The target here was the MPN domain of UPF0758 protein Moth_0536 from Moorella thermoacetica, and the binder was a 68-residue minibinder built from three helices. Nothing below was measured at the bench: the structures and the effects are all computed.

Target sequence: VIRNPRDVAGLLLDEMRYLDRENFRTVSLNTKNQVLGIDNVSVGSLNSSLAHPREVFKDPIRRSAAAIILAHNHPSGDPTPSQEDIMVTRRLVEAGHILGIEVLDHLIIGDGRFTSLKERNLL

Starting binder sequence: QKMTKLEKAMYKAAKKVSRRDLKRIRKARRKAKEEGTDEAFEELLDELDDVMSFIVKQVKEEMEAEAQ

Predicted starting complex, target first:
């Protein structure tokens, strides 16, 4: 059961901190905040369409998610959100509102560290 | 700041999405779940793309209207 950002980070840090390219993942949750699944969205070279709403919500929709948490890694090890990260997040929040799937948080995974956009009031 | 302007434009554009559009998409989501076919899920994703494209278009118009 997911109660806070650290619960989600615990699921992801060991795997994502060592990735050599940006990976974007969704954690799908039911109405009781139980994990339905974790899906990889994209590892492509497309810089402006990496987190297209269609691709982000594709798997959560099939899992009948009530909510999702977004996560992606920075291969640099620095979990500081970029301006593009913030913009993409707001776009995905709006897509979630349209679909009825709440975006609860976006975690940026660095080297042994993470940033929660919700804790930073950026979501 | 360009990011702040874009965020405000996104919010304003999203407000233009009609209640009818939202109901249609959420009904389509329920239908896709019930049918469970790839075709039904693709139709839902197409509907999402249409609404998001509308939002992007409105954001572009808002940003252009505010430019010098």
């Amino acid at each position: 059961v997911i109660r806070n950002p650290r619960d989600v980070a615990g699921l992801l840090l060991d795997e994502m901190r060592y990735l050599d390219r940006e990976n974007f993942r969704t954690v799908s949750l039911n109405t009781k905040n139980q994990v339905l699944g974790i899906d990889n969205v994209s590892v492509g070279s497309l810089n402006s369409s990496l987190a297209h709403p269609r691709e982000v919500f594709k798997d959560p929709i099939r899992r009948s998610a009530a909510a999702i948490i977004l996560a992606h890694n920075h291969p640099s090890g620095d979990p500081t959100p970029s301006q593009e990260d913030i913009m993409v997040t707001r776009r995905l929040v709006e897509a979630g509102h349209i679909l009825g799937i709440e975006v609860l948080d976006h975690l940026i995974i660095g080297d042994g560290r993470f940033t929660s956009l919700k804790e930073r009031n950026l979501l | 700041q360009k990011m702040t302007k874009l965020e405000k434009a996104m919010y304003k554009a999203a407000k233009k999405v009609s209640r009818r559009d939202l109901k249609r998409i959420r009904k389509a989501r329920r239908k896709a779940k019930e049918e469970g076919t790839d075709e039904a899920f693709e139709e839902l994703l197409d509907e999402l793309d249409d609404v998001m494209s509308f939002i992007v278009k409105q954001v572009k118009e808002e940003m252009e209207a505010e430019a010098q």

In its modelled pose, the starting design laid all three helices against the target. Helix 1 ran along the target's Ile86, Met87, Arg90, Arg91 and Glu94, using Met3, Leu6, Glu7, Met10 and Ala14. Helix 2 sat by Ile98 to Ile101, where Leu22 and Ile25 made greasy contacts and the Arg26 and Arg29 side chains hydrogen-bonded to target backbone. Helix 3 mixed two chemistries. Its Phe41, Leu44, Leu45, Leu48, Val51 and Met52 covered apolar surface that included Pro53 and Ile61, while Asp38, Glu42, Asp46 and Asp49 paired with the target's Arg62 and Arg54.

Each variant below is compared with the working design, meaning the best design up to that point.

## Variant 1: Glu7Trp + Arg29Ala + Asp49Pro + Met52Tyr

These edits touched all three helices. Glu7 formed a salt bridge with the target's Arg90, and Asp49 formed one with Arg54. Arg29 hydrogen-bonded to the backbone of Ala65, Leu99 and Gly100, and Met52 lay against Pro53 and Ala95.

Incorporating all four edits was predicted to reduce affinity by a large margin, so the starting design remained the working design. The model gave no trustworthy placement for the new side chains. Proline tends to disrupt a helix, which may have contributed, but four simultaneous edits can't be separated.

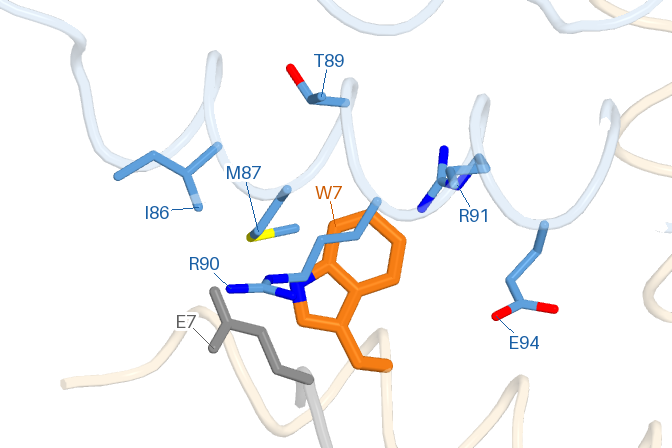
Glu7Trp, with the variant laid onto the earlier design's pose, near the target's Ile86, Met87, Arg90 and Arg91; old side chain gray, new one orange, target residues blue. Throughout, dashed lines are the polar contacts of just the one model drawn; the text follows the consensus of the predictions, so the two can differ.

## Variant 2: Arg26Gln + Leu48Phe

On helix 2, the Arg26 side chain hydrogen-bonded to the backbone of the target's His97 and Ile98. On helix 3, Leu48 nestled against Pro53 and Leu99.

This variant was expected to bind the target less tightly than the working design, which stayed unchanged. Gln26 still hydrogen-bonded to target backbone, now at Ile98 and Leu99. Phe48 reached Pro53, Arg54, Ala95, Ile98 and Leu99, while the binder's Ile25 lost Ile98. The contact list doesn't explain the drop; the larger ring may simply have been a poor fit.

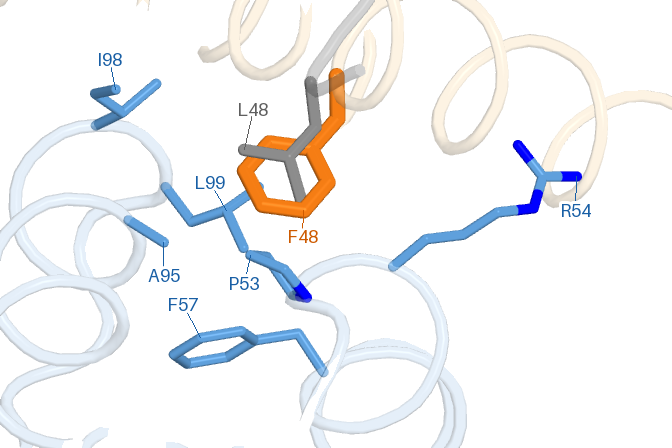
Leu48Phe beside the target's Pro53, Arg54, Ala95, Ile98 and Leu99.

## Variant 3: Met3Phe + Leu22Arg

Met3, near the start of helix 1, covered the target's Ile86 and Met87. Leu22, on helix 2, leaned on Ile98.

Against the working design, this pair was predicted to leave a better binder, and both edits were carried forward. Phe3 sat against Gln83 and Ile86, Arg22 kept only a marginal touch on Ile98, and the binder's Met10 picked up Arg90. An aromatic side chain suits an apolar neighbor like Ile86, so Phe3 is a plausible source of the gain, though the pair was never split.

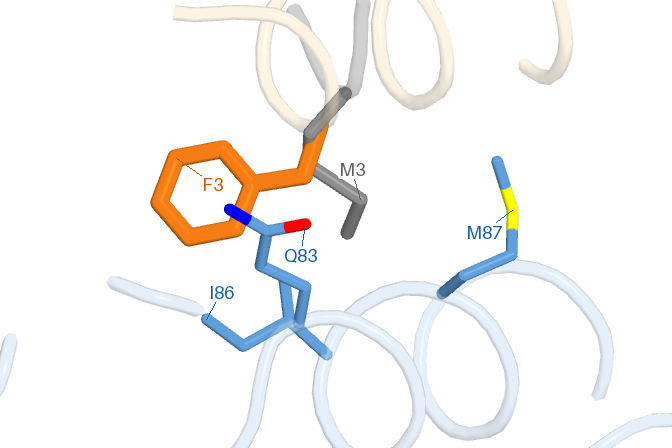
Met3Phe beside the target's Gln83, Ile86 and Met87.

## Variant 4: Asp38Gln + Asp49Glu

Both positions are on helix 3, and both carried salt bridges: Asp38 with the target's Arg62, Asp49 with Arg54.

Incorporating these edits was predicted to reduce affinity greatly, and neither was kept. The new side chains had no reliable modelled position. Gln38 has no charge to offer Arg62, which may have hurt. Glu49 kept its charge but was longer, and its share of the loss is unknown.

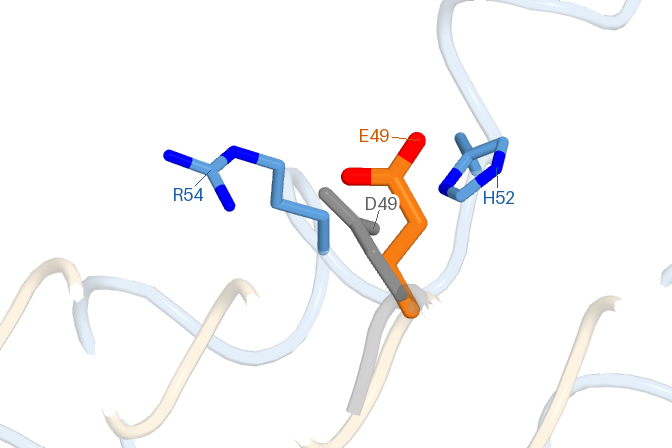
Asp49Glu beside the target's His52 and Arg54.

## Variant 5: Leu44Phe + Leu45Val

Leu44 packed against the target's Ile61 and Leu99. Its neighbor Leu45 covered Arg54 and Lys58, and its backbone also hydrogen-bonded to Arg54.

The Leu44Phe + Leu45Val variant was expected to bind far less tightly than the working design, which therefore stood. No dependable pose came back, so there were no new contacts to read. One side chain grew and the other shrank; a mismatch in size is a reasonable guess, but not one that can be pinned on either edit.

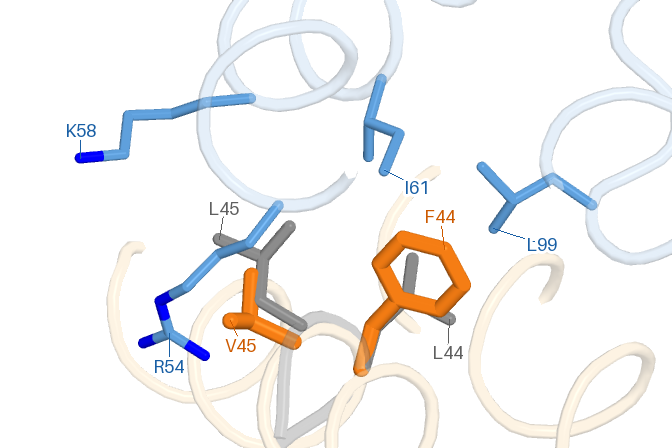
Leu44Phe and Leu45Val, with the variant laid onto the earlier design's pose, near the target's Arg54, Lys58, Ile61 and Leu99.

## Variant 6: Leu6Glu + Lys57Arg

Leu6, on helix 1, rested on the target's Met87. Lys57, far along helix 3, had no lasting contact with the target.

Against the working design, this variant was predicted to be a better binder, and both edits were carried forward. Glu6 still lay against Met87, Arg57 still made no steady contact, and the binder's Leu45 gained Ile61. These contacts don't clearly account for the improvement.

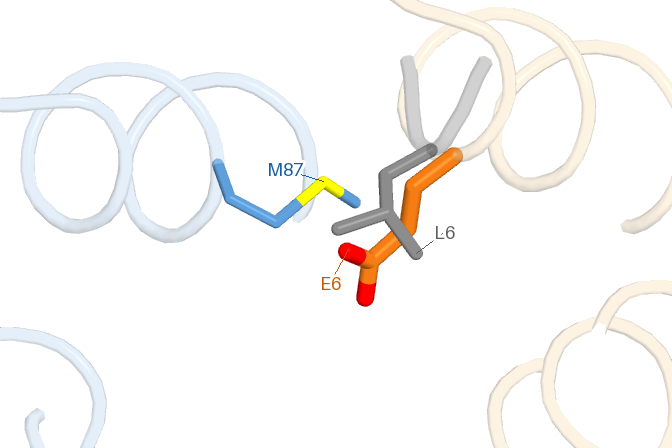
Leu6Glu beside the target's Met87.

## Variant 7: Met10Ile + Ala14Gly

Met10, in the middle of helix 1, contacted the target's Met87, Arg90 and Arg91. Ala14, about a turn further on, sat against Glu94.

Incorporating both edits was not predicted to alter affinity noticeably, and the working design was left as it was. Ile10 kept all three of Met10's partners. Gly14 only grazed Glu94, and the binder's Met52 let go of Arg91. Ile and Met are both apolar, which may be why the swap was tolerated.

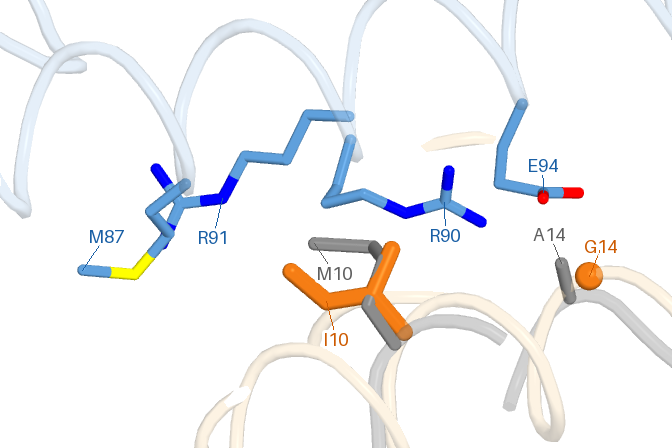
Met10Ile and Ala14Gly beside the target's Met87, Arg90, Arg91 and Glu94.

## Variant 8: Glu7Leu + Leu48Val

By this stage Glu7 was modelled against the target's Ile86, without its original salt bridge to Arg90. Leu48 still covered Pro53 and Leu99.

The Glu7Leu + Leu48Val variant was expected to bind much less tightly than the working design, so neither edit was adopted. Leu7 actually touched more, reaching Ile86, Met87 and Arg90, and Phe3 gained contacts too. Val48 kept Leu99 but lost Pro53, while Met10 lost Met87 and Leu45 lost Ile61. The smaller side chain at 48 is the likelier weak point, though this pairing can't prove it.

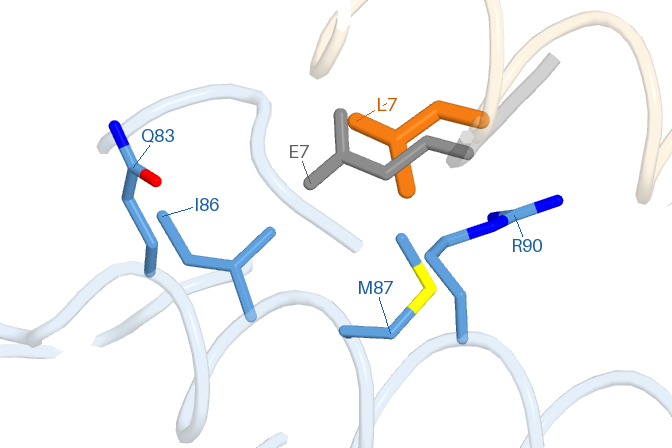
Glu7Leu beside the target's Gln83, Ile86, Met87 and Arg90.

## Variant 9: Glu6Leu + Leu48Met

Glu6 lay against the target's Met87, and Leu48 against Pro53 and Leu99.

Against the working design, this variant was predicted to leave binding unchanged, and the working design was retained. Leu6 touched Met87 and Arg90; Met48 touched Pro53, Ile98 and Leu99. Elsewhere, Glu42 gained a salt bridge with Arg62, while Met10 lost both Met87 and Arg91. Gains and losses may have roughly cancelled. Met is also close to Leu in size and polarity.

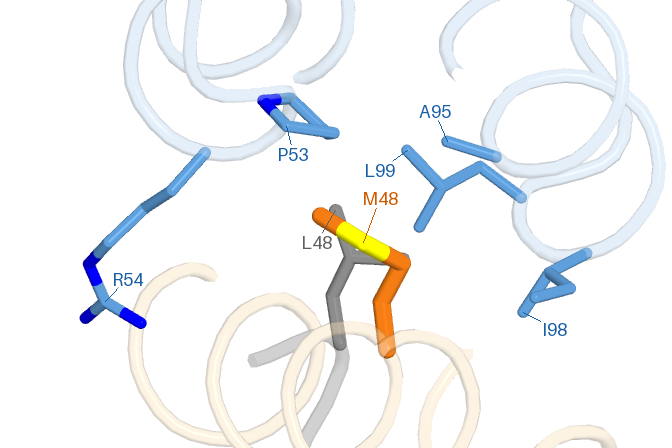
Leu48Met beside the target's Pro53, Arg54, Ala95, Ile98 and Leu99.

## Variant 10: Glu7Arg + Leu44Gln

Glu7 contacted the target's Ile86, and Leu44 sat on Ile61 and Leu99.

Incorporating this pair was predicted to reduce affinity sharply, and the working design stayed put. Neither new side chain could be placed with confidence. Gln44 would put a polar group where Leu44 had met two apolar residues, a probable penalty, but Arg7 may have contributed as well.

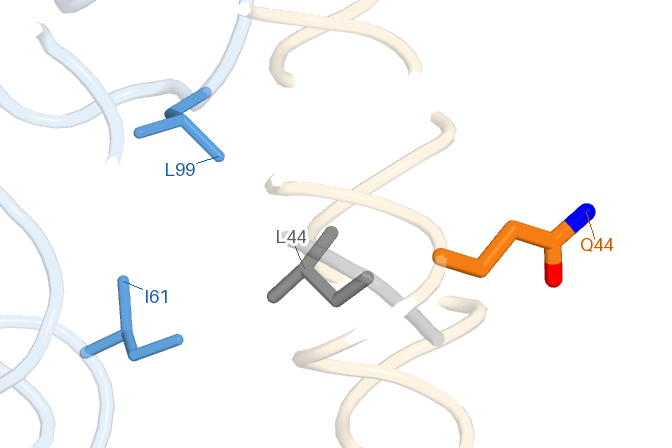
Leu44Gln, with the variant laid onto the earlier design's pose, near the target's Ile61 and Leu99.

## Variant 11: Arg29Lys + Val56Asp

The Arg29 side chain hydrogen-bonded to the backbone of the target's Ala65, Leu99 and Gly100 and lay against Ile101. Val56, on helix 3, made only slight contact with Arg91.

This variant was expected to bind more tightly than the working design, and both edits were carried forward. Lys29 kept one of those hydrogen bonds, to the backbone of Leu99. Asp56 formed a salt bridge with Arg91, and that pairing of opposite charges is the likelier reason for the gain, although the edits weren't tested apart.

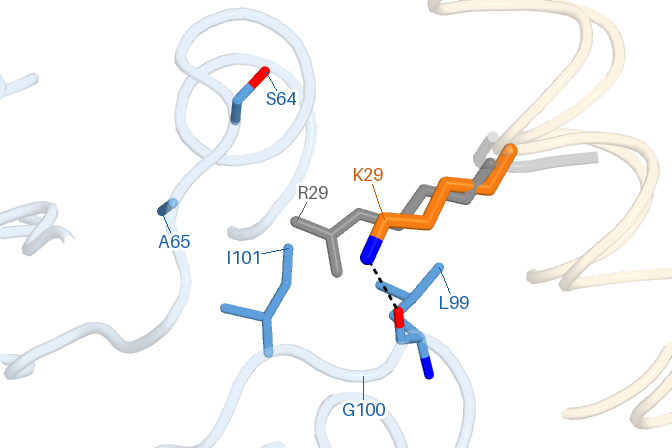
Arg29Lys beside the target's Ser64, Ala65, Leu99, Gly100 and Ile101.

## Variant 12: Arg22Asn + Asp46Glu

Arg22 had little more than a glancing contact with the target's Ile98. Asp46, on helix 3, formed a salt bridge with Arg54.

Against the working design, this variant was predicted to be a poorer binder, and neither edit was kept. Asn22 touched Ile98 as lightly as Arg22 had. Glu46 kept the negative charge but made only faint contact with Arg54, and losing that salt bridge probably mattered.

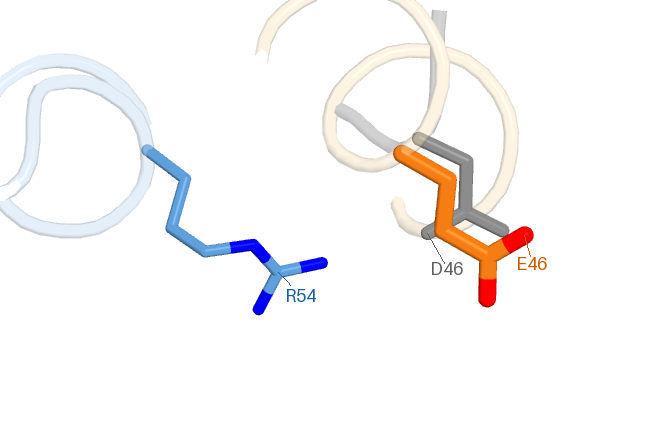
Asp46Glu beside the target's Arg54.

## Variant 13: Gln1Phe + Asp56Tyr

Gln1, in the loop before helix 1, had no steady contact with the target. Asp56 held its salt bridge with Arg91.

Incorporating these edits was predicted to reduce affinity, so Gln1 and Asp56 stayed. Phe1 brushed Ile86, and Tyr56 still lay against Arg91 but without a charge to pair with it. That lost pairing is a sensible explanation, even though Phe3, Leu44 and Leu45 each gained a contact elsewhere.

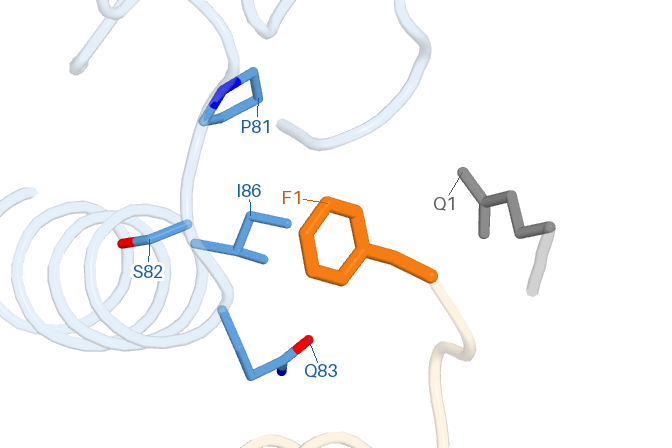
Gln1Phe, with the old binder laid onto the new pose, near the target's Pro81, Ser82, Gln83 and Ile86.

## Variant 14: Phe41Tyr + Glu42Leu

Phe41, on helix 3, covered the target's Ile61 and Arg62. Next to it, Glu42 formed a salt bridge with Arg54.

The Phe41Tyr + Glu42Leu variant was expected to bind about as well as the working design, which was kept. Tyr41 held the same two partners. Leu42 scarcely met Arg54, and Met10 lost Glu94. Asp46 and Asp49 also addressed Arg54, which may be why losing one acid there cost so little.

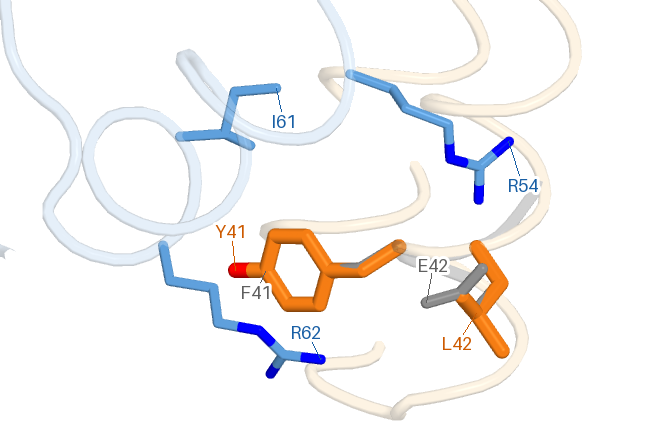
Phe41Tyr and Glu42Leu beside the target's Arg54, Ile61 and Arg62.

## Variant 15: Glu7Leu + Tyr11Glu + Lys33Leu + Asp46Asn

Glu7 now contacted the target's Met87 and Arg90, and Tyr11 skimmed Glu94. Lys33, on helix 2, lay against Ser64, and Asp46 held its salt bridge with Arg54.

Against the working design, this variant was predicted to be a better binder, and all four edits were carried forward. Leu7 covered Ile86, Met87 and Arg90, Glu11 formed a salt bridge with Arg90, Leu33 moved onto Arg62, and Asn46 hydrogen-bonded to Arg54. Glu11's charge suits Arg90 and may have helped, but the four contributions can't be divided.

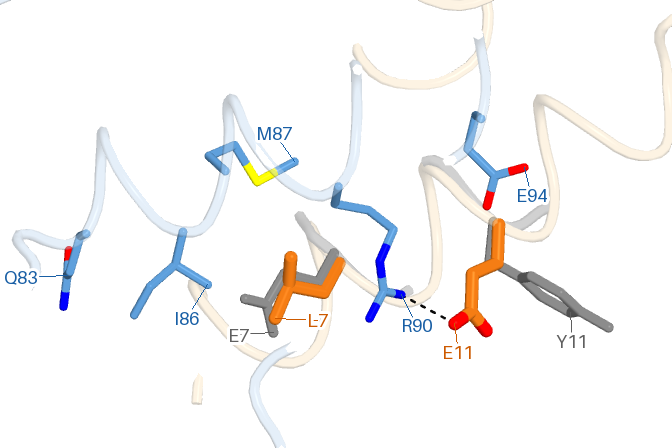
Glu7Leu and Tyr11Glu beside the target's Gln83, Ile86, Met87, Arg90 and Glu94.

## Variant 16: Asn46Leu + Leu48Ala

Asn46 hydrogen-bonded to the target's Arg54, and Leu48 covered Pro53 and Leu99.

Incorporating both edits was predicted to cut affinity heavily, and neither was adopted. Leu46 hardly reached Arg54, and Ala48 kept Leu99 but not Pro53. Glu11 also lost Arg90, and Asp49 lost its packing against Arg54. Replacing a polar group beside Arg54 and trimming an apolar one beside Pro53 were both plausible causes.

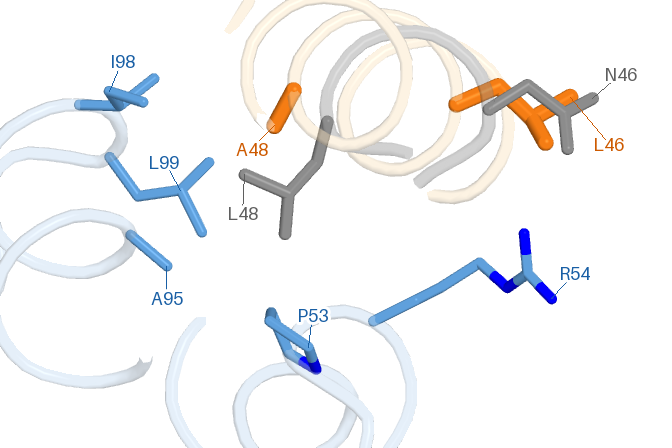
Asn46Leu and Leu48Ala beside the target's Pro53, Arg54, Ala95, Ile98 and Leu99.

## Where the design ended up

The best design overall was the one from variant 15, with a large predicted improvement over the start and a confidently modelled interface. It carried Met3Phe, Leu6Glu, Glu7Leu, Tyr11Glu, Leu22Arg, Arg29Lys, Lys33Leu, Asp46Asn, Val56Asp and Lys57Arg.

Final binder sequence: QKFTKELKAMEKAAKKVSRRDRKRIRKAKRKALEEGTDEAFEELLNELDDVMSFIDRQVKEEMEAEAQ

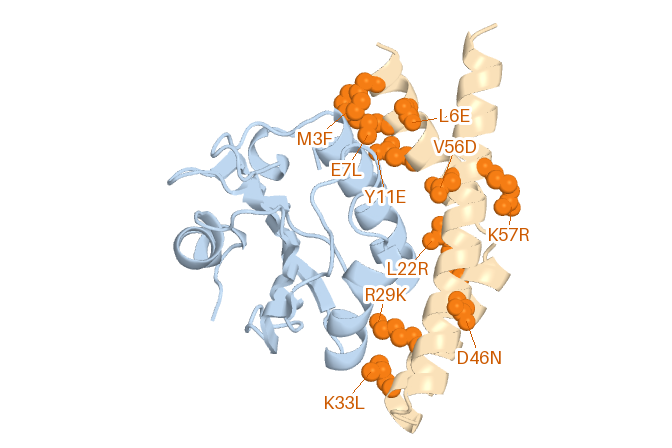
The whole final complex, with the target pale blue, the binder pale orange, and the side chains that differ from the start shown as orange spheres.

## What this target wants from a binder

The predictions favored apolar side chains over the target's greasy patches, ringed by acids that meet its arginines. Every edit was tested in company, so these lessons are leanings, not proofs.

On helix 3, Leu44 and Leu45 were best left alone: Phe or Gln at 44, and Val at 45, appeared only in variants with large predicted losses. Position 48 favored Leu, with Met tolerated; Phe, Val and Ala all came with losses. Position 41 accepted Phe or Tyr.

For the arginines, the predictions favored Asp38 facing Arg62, Asp49 facing Arg54 and Asp56 facing Arg91. Position 46 needed a polar side chain that truly engages Arg54: Asp and Asn did, while Glu and Leu barely did. Position 42 was more forgiving.

On helix 1, Phe3 and an apolar residue at 10 suited the Ile86 and Met87 area, and Glu11 suited Arg90. Leu7 appeared in both a losing and a winning variant, so its value depended on its company or was masked by it. On helix 2, Lys29 kept a useful hydrogen bond to target backbone; Ala29 could not make one through its side chain, and it appeared only in a heavily losing set.

The things to avoid were proline within helix 3, shrinking the side chain at 48, polar groups at 44, and giving up the acids at 38 and 56. Extra contacts alone were no guarantee, as Phe48 showed.